# Fitting a minibinder to a Knr4/Smi1-like protein

The surface covered by this binder combines exposed hydrophobic side chains, a cluster of aspartates and a rim of largely polar loops. It belongs to a Knr4/Smi1-like domain-containing protein from Lachnospiraceae, and the 74-residue minibinder lays two helices across it. Every structure and binding outcome here comes from computation, and none is measured.

Target sequence: MKLSLKTNAIKSFGKTVENDIKSLEKVLNIKFPNDYKDFLLKTNGGSIPNDNTNEIVLKNIEKIINIDILYGVNTDNSCFDIEYWTKKYIDDLFEKTVIIGDSLQNGFIVMICDGNNDGVYYYDDSYYFDESNDENNVYIISNNFTEFLDMIVKR

Starting binder: GLRRQIAETEARIAVLEAEKGELIPIFMQFFMPQVSSGNATEKSDADYLRYRDVAAMFRYAKQRLRRLQIALAS

Predicted complex (target, then binder):
Amino acid sequence: MKLSLKTNAIKSFGKTVENDIKSLEKVLNIKFPNDYKDFLLKTNGGSIPNDNTNEIVLKNIEKIINIDILYGVNTDNSCFDIEYWTKKYIDDLFEKTVIIGDSLQNGFIVMICDGNNDGVYYYDDSYYFDESNDENNVYIISNNFTEFLDMIVKR
Amino acid sequence: GLRRQIAETEARIAVLEAEKGELIPIFMQFFMPQVSSGNATEKSDADYLRYRDVAAMFRYAKQRLRRLQIALAS
């Protein structure tokens, strides 16, 4: 079974090139994991069909979120660009953290790339869940982007 | 006082929550199919940015409420 079939459900925002990803890494001062860079080159983010296959359970609080949008690099619409949202929230994010997507009724999907806490997380930026507060509003989804993608496009 | 500020902040949160509730169905019914097909428009971008602005204001109001509640309890 080919890996490319797992991303066909994502309606891509177009294409990017390796040089654009490198430029973004420099602007953000973040080195992206190789599996995420490969996704950006192949798919460059996009929208995910809302057919319940995009649901993720946040195990720590036993809540469900829907993954609706994955951001891209230099898309035709800057509001779907990784750079736009990461810069807008830079003062609120942990170091070496990039905003990679949106759960429309909930909050942001982020990726920490600091070497110690690497992974994909739900960032409850609006305190949507009662469990969230100033100290605890970030919830682990997966240890890497490949595992995350497998949760939302395994069909 | 603190109780008045709490009540005002709670009212603001309710307004912002209602605004989010109005914007999400518009997105899911009208704009997400256009985004999914790669046909997003300036209007769909503006509506998405407004949704995210409302969500940010909701966040700040929730943070303010929590700080006020802690102050009242102390």

Each mutant carries substitutions in the binder and is compared with the parent sequence, the best design up to that point.

## 1. Positions 28 and 52

With tyrosine in place of Met28 and leucine in place of Arg52, the mutant comes out behind in the prediction. In the parent, Met28 touches target Asn50, while Arg52 lies against target Trp85 and Phe108 and forms salt bridges with Asp102 and Asp125. Leucine cannot pair with those charges, but the mutant has no reliable pose, and neither substitution can be blamed alone.

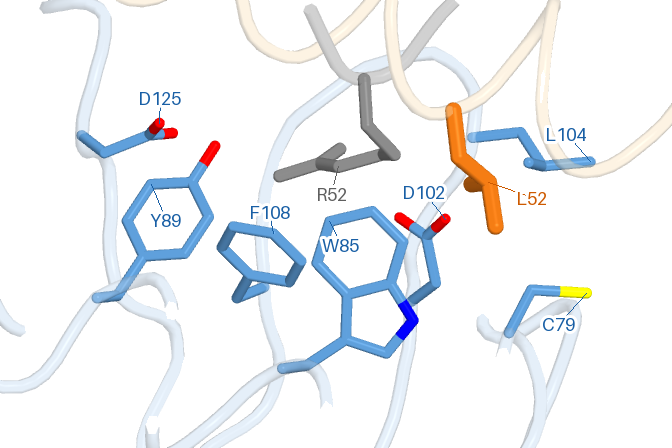
Leucine in place of Arg52 near target Trp85, Asp102 and Asp125, with the old side chain gray, the new one orange and target residues blue. Dashes in these pictures mark polar contacts in a single prediction; only those that persist from model to model count as bonds in the text.

## 2. Position 24

Tyrosine in place of Ile24 is predicted to stabilize the complex and is carried forward. On the first helix, isoleucine touches only target Gln105, whereas tyrosine also reaches Leu104. The larger ring probably covers more of this loop's nonpolar surface.

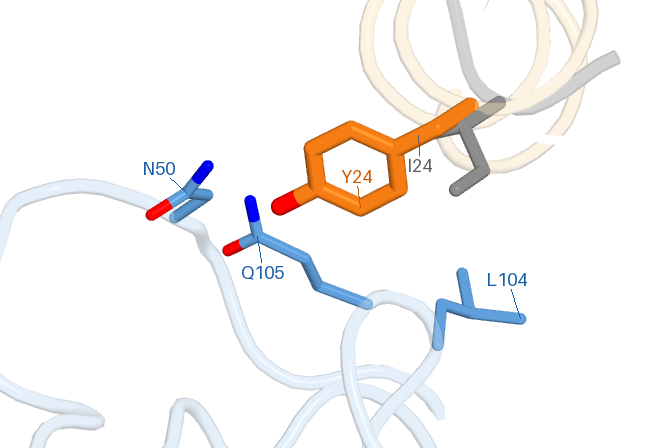
Tyrosine in place of Ile24, beside target Leu104 and Gln105.

## 3. Position 52

With leucine in place of Arg52 on its own, predicted affinity is far lower. The parent's second helix uses this arginine to pair with target Asp102 and Asp125. Losing the charge may matter in this sequence, although the mutant's placement is too uncertain to show what leucine does.

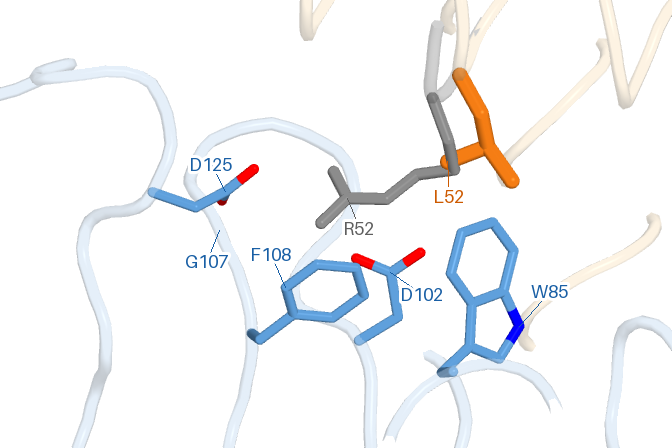
Leucine in place of Arg52, laid onto the earlier design's pose near target Asp102 and Asp125.

## 4. Positions 36 and 45

Tyrosine in place of Ser36 and isoleucine in place of Asp45 come out ahead in the prediction, and both join the parent sequence. Serine hydrogen-bonds to target Ser47; tyrosine bonds to the backbone of target Ala9 and rests against Lys11, Ser47 and Pro49. Isoleucine trades aspartate's hydrogen bond to target Asn77 for packing and still touches Cys79. Added packing at either site could explain the gain.

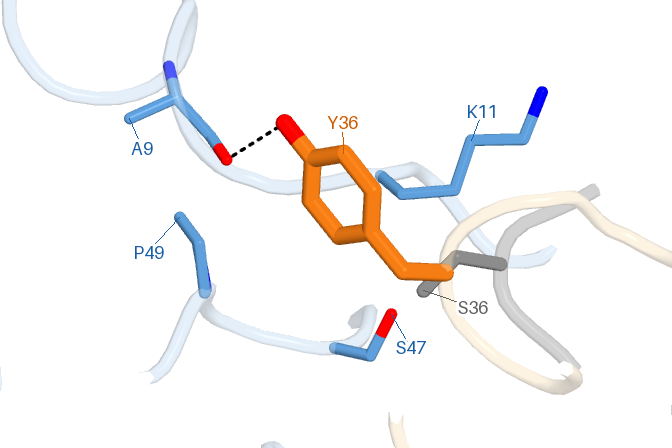
Tyrosine in place of Ser36, among target Ala9, Lys11, Ser47 and Pro49.

## 5. Position 52

Lysine in place of Arg52 leaves predicted affinity about the same, so arginine stays. Lysine keeps the salt bridge to target Asp102 but loses the one to Asp125 and a hydrogen bond to the Gly107 backbone. A new hydrogen bond from binder Tyr60 to target Asp92 may compensate.

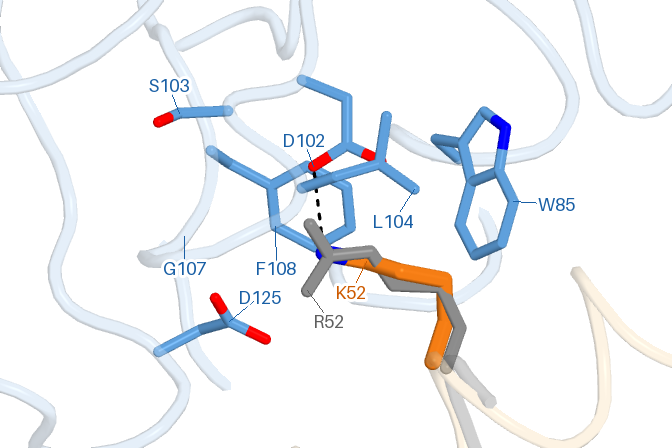
Lysine in place of Arg52, near target Asp102, Gly107 and Asp125.

## 6. Positions 35, 48 and 66

Methionine in place of Val35, tryptophan in place of Tyr48 and lysine in place of Arg66 are together predicted to be harmful. Methionine adds contact with target Ile69, and lysine turns a glancing contact with target Glu135 into a salt bridge. Tryptophan retains most of tyrosine's hydrophobic neighbors but loses its hydrogen bonds to target Tyr71 and Asp102. The missing hydroxyl is a plausible cause, though it is not tested alone.

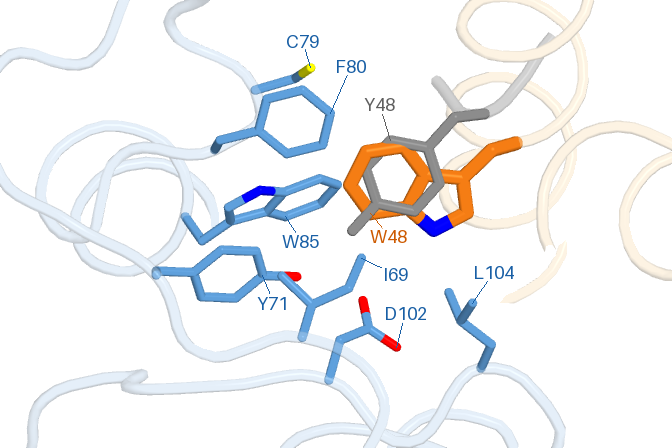
Tryptophan in place of Tyr48, among target Ile69, Tyr71, Trp85 and Asp102.

## 7. Position 58

Predicted affinity is higher with isoleucine in place of Phe58, and this becomes the parent sequence. Both side chains sit against target Ser126, so the local contact does not explain the gain. Elsewhere, binder Lys20 and Lys62 gain hydrogen bonds to the target backbone at Gln105 and Tyr127, perhaps because the helices settle differently.

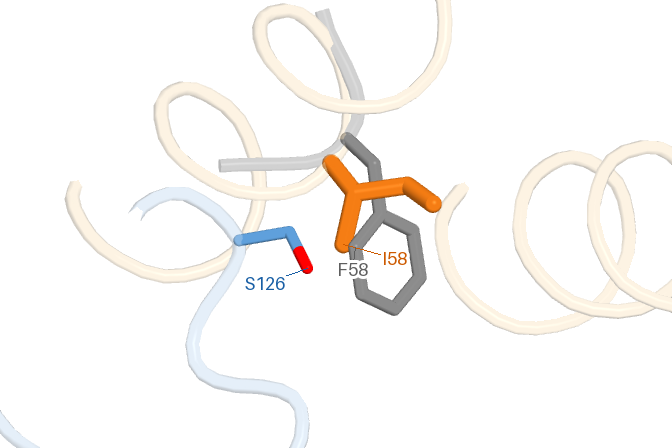
Isoleucine in place of Phe58, next to target Ser126.

## 8. Positions 31 and 51

Isoleucine in place of both Phe31 and Tyr51 is predicted to destabilize the complex. Phe31 leans on target Phe80, whereas its replacement finds no lasting partner. Position 51 still touches target Leu104 but no longer hydrogen-bonds to its backbone. Either loss could be responsible, since isoleucine has neither a ring's reach nor a hydroxyl.

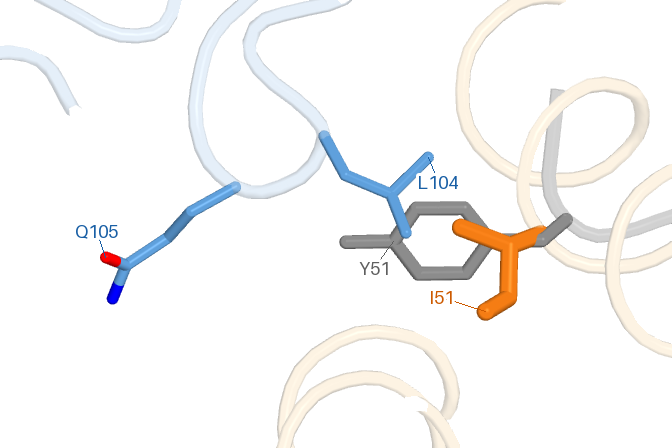
Isoleucine in place of Tyr51, beside target Leu104 and Gln105.

## 9. Positions 35, 52 and 62

A mutant with tyrosine in place of Val35, asparagine in place of Arg52 and tryptophan in place of Lys62 comes out far behind in the prediction. In the parent, these positions meet the target's Phe13 and Phe80 rings, its aspartates and its Tyr127 backbone, respectively. No trustworthy arrangement emerges for the mutant, so the damage cannot be traced to a particular contact.

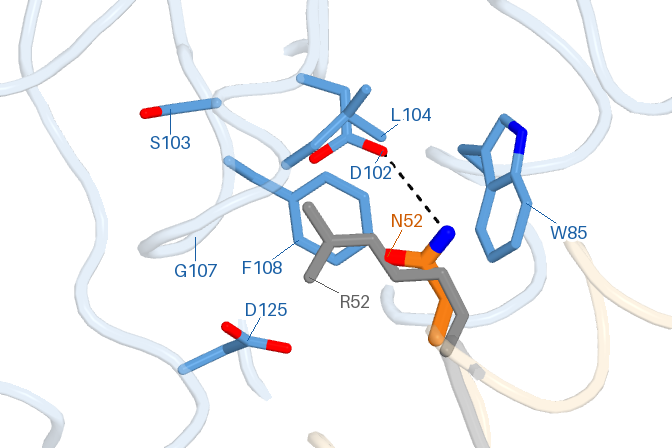
Asparagine in place of Arg52, near target Trp85, Asp102 and Asp125.

## 10. Position 52

Leucine in place of Arg52, made in the current parent, is predicted to be harmless, with no gain to carry forward. It keeps contact with target Trp85 and Phe108 while giving up the salt bridges. Binder Arg59 now pairs with target Asp125, which may cover the loss. The contrast with mutant 3 suggests that the need for this charge depends on the surrounding sequence.

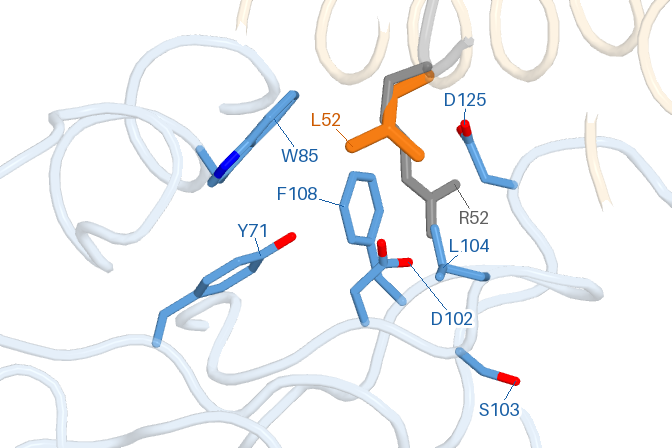
Leucine in place of Arg52, near target Trp85, Phe108 and Asp125.

## 11. Position 35

Tyrosine in place of Val35 alone is predicted to be very harmful. Like valine, it touches target Phe13 and Phe80, and it also reaches Asn77. However, binder Met32 loses target Asp68, and binder Tyr36 loses target Pro49. The ring may be too bulky for this spot and displace its neighbors, which could also account for much of mutant 9's result.

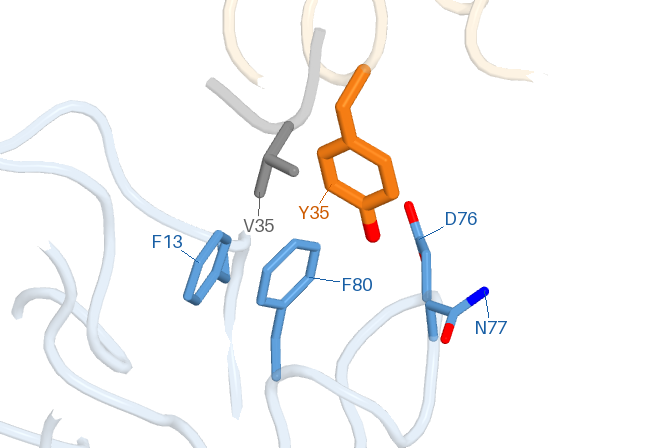
Tyrosine in place of Val35 near target Phe13, Asn77 and Phe80, with the old binder laid onto the new pose.

## 12. Position 52

Lysine in place of Arg52 comes out ahead in the prediction this time and enters the parent sequence. Unlike in mutant 5, it pairs with target Asp125 as well as Asp102, still lying against Trp85 and Phe108. Binder Tyr60 again gains its hydrogen bond to target Asp92. The benefit may come from adding that bond without sacrificing a salt bridge.

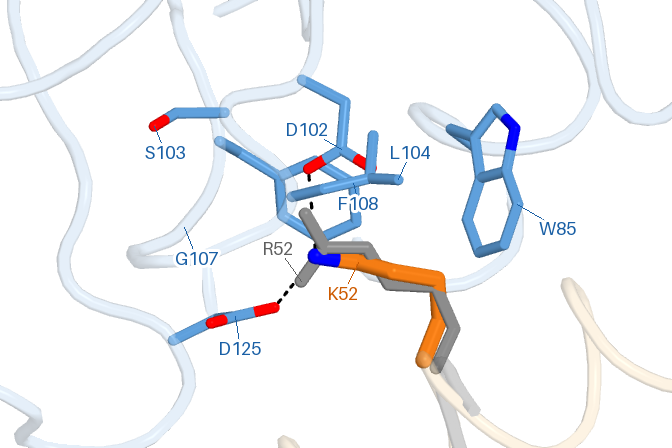
Lysine in place of Arg52, among target Trp85, Asp102, Phe108 and Asp125.

## 13. Position 59

Tryptophan in place of Arg59 gives lower predicted affinity. The ring still covers the target loop from Asp125 to Tyr127, but the salt bridge to target Asp92 and the hydrogen bond to the Asp125 backbone disappear. Binder Gln63 also lets go of target Tyr127. Packing alone seems a poor exchange in this acidic region.

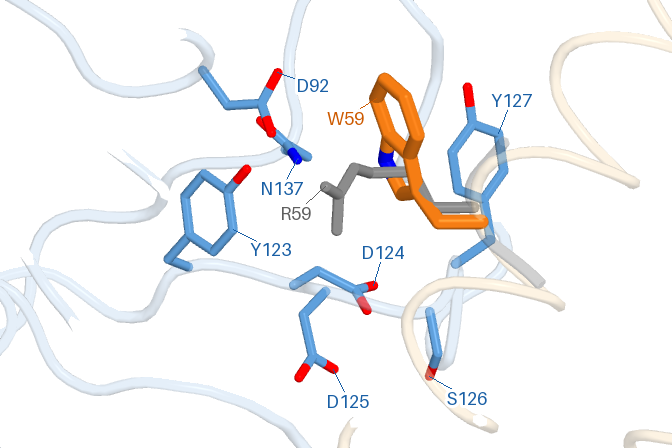
Tryptophan in place of Arg59, near target Asp92, Asp125 and Tyr127.

## 14. Positions 30 and 36

Histidine in place of Phe30 and arginine in place of Tyr36 come out about level in the prediction, and neither is kept. Position 30 has no consistent target contact either way. Arginine preserves the hydrogen bond to target Ala9 and adds one to the Ser47 backbone, a benefit possibly offset by the like charge of nearby target Lys11.

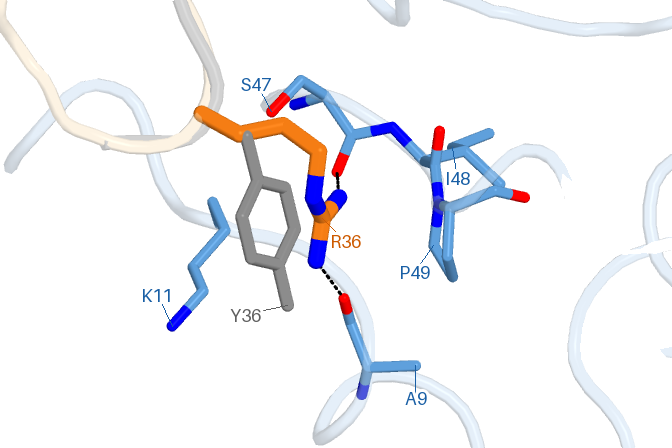
Arginine in place of Tyr36, beside target Ala9, Lys11 and Ser47.

## 15. Positions 27, 40 and 63

Leucine in place of Phe27, proline in place of Ala40 and alanine in place of Gln63 are jointly predicted to be helpful, and all three are carried forward. Leucine maintains contact with target Leu104. Proline, in the loop between the helices, reaches target Phe80, where alanine has no steady contact. Position 63 gives up its hydrogen bond to target Tyr127 and touches Asp134. Proline might also stiffen the loop, but the credit belongs to the set.

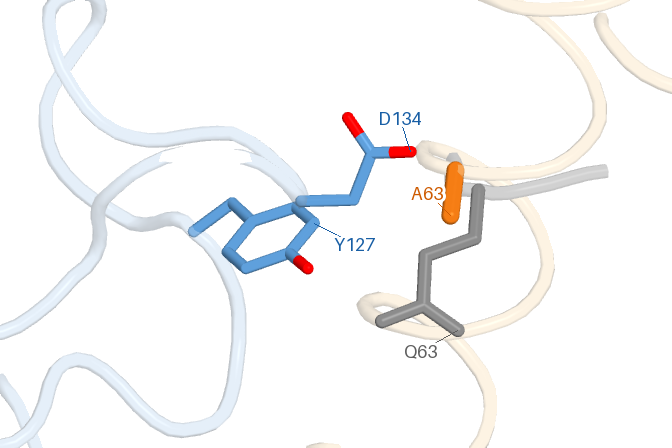
Alanine in place of Gln63, near target Tyr127 and Asp134.

## 16. Position 36

With aspartate in place of Tyr36, predicted affinity hardly moves, and tyrosine stays. Aspartate hydrogen-bonds to target Ser47 but drops the contacts with Ala9, Lys11 and Pro49. The ring therefore seems dispensable here, a reason not to assume that it drives the gain in mutant 4.

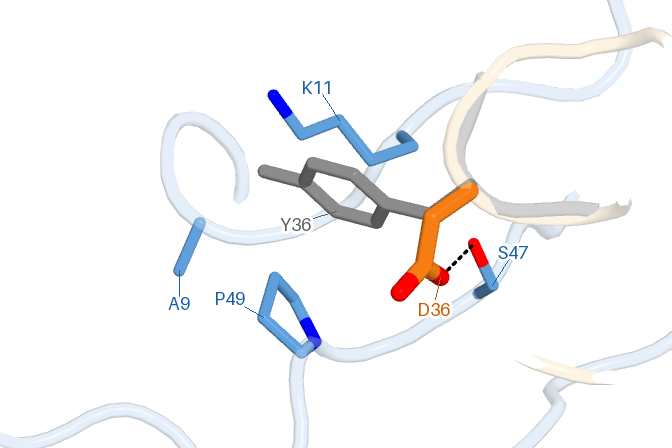
Aspartate in place of Tyr36, near target Ala9, Lys11, Ser47 and Pro49.

## 17. Position 45

Leucine in place of Ile45 is predicted to be harmless but is not adopted. Both touch target Asn77, with leucine meeting Phe80 instead of Cys79. These similarly sized side chains appear to exchange one nonpolar contact for another.

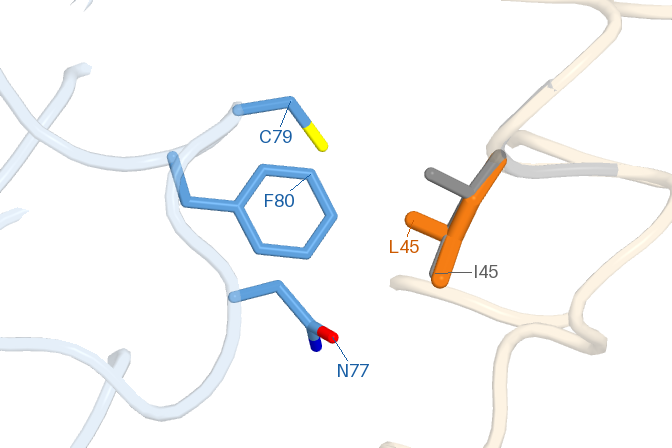
Leucine in place of Ile45, beside target Asn77, Cys79 and Phe80.

## 18. Positions 20 and 24

Histidine in place of Lys20 and phenylalanine in place of Tyr24 make little difference to predicted affinity, so the parent stands. Lysine only grazes the target, and histidine makes no persistent contact. Phenylalanine covers target Leu104 and Gln105 as tyrosine does, suggesting that the ring matters more than the hydroxyl.

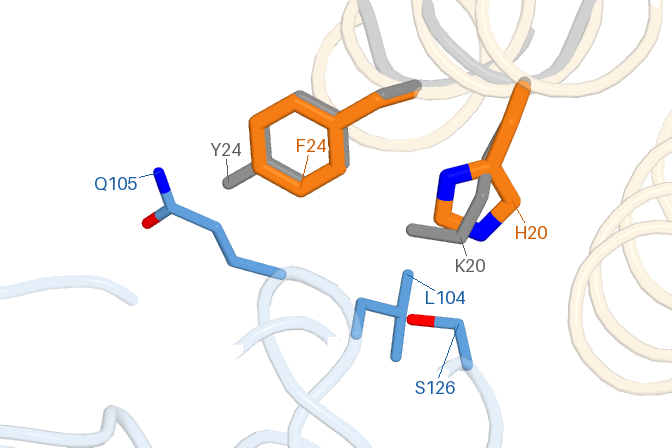
Phenylalanine in place of Tyr24 and histidine in place of Lys20, near target Leu104, Gln105 and Ser126.

## What this target wants from a binder

The best design overall is mutant 15, whose predicted affinity is far higher than that of the start. It carries the new residues Tyr24, Leu27, Tyr36, Pro40, Ile45, Lys52, Ile58 and Ala63.

Final binder: GLRRQIAETEARIAVLEAEKGELYPILMQFFMPQVYSGNPTEKSIADYLRYKDVAAMIRYAKARLRRLQIALAS

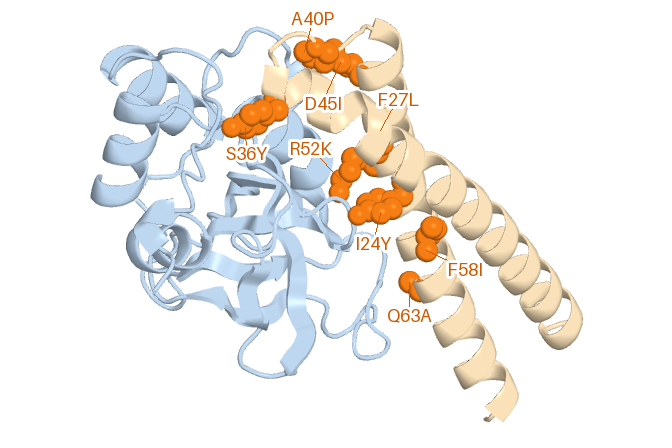
The final complex, with the target pale blue, the binder pale orange and side chains that differ from the start as orange spheres.

Along the binder's first helix, the predictions favor an aromatic ring at position 24, over target Leu104 and Gln105, and compact valine at 35, against target Phe13 and Phe80. Position 36 accepts quite different side chains. On the second helix, isoleucine or leucine suits position 45, and isoleucine is preferred to phenylalanine at 58.

Facing the target's aspartates, the predictions favor arginine at 59 and, in the later sequence, lysine at 52. They also support keeping binder Phe31 and the hydrogen-bonding Tyr48 and Tyr51, although that evidence comes only from combined substitutions. They argue against bulky tyrosine at 35 and tryptophan at 59, and they make an uncharged residue at 52 risky: leucine is tolerated there only in the mutant where binder Arg59 takes over the pairing with target Asp125.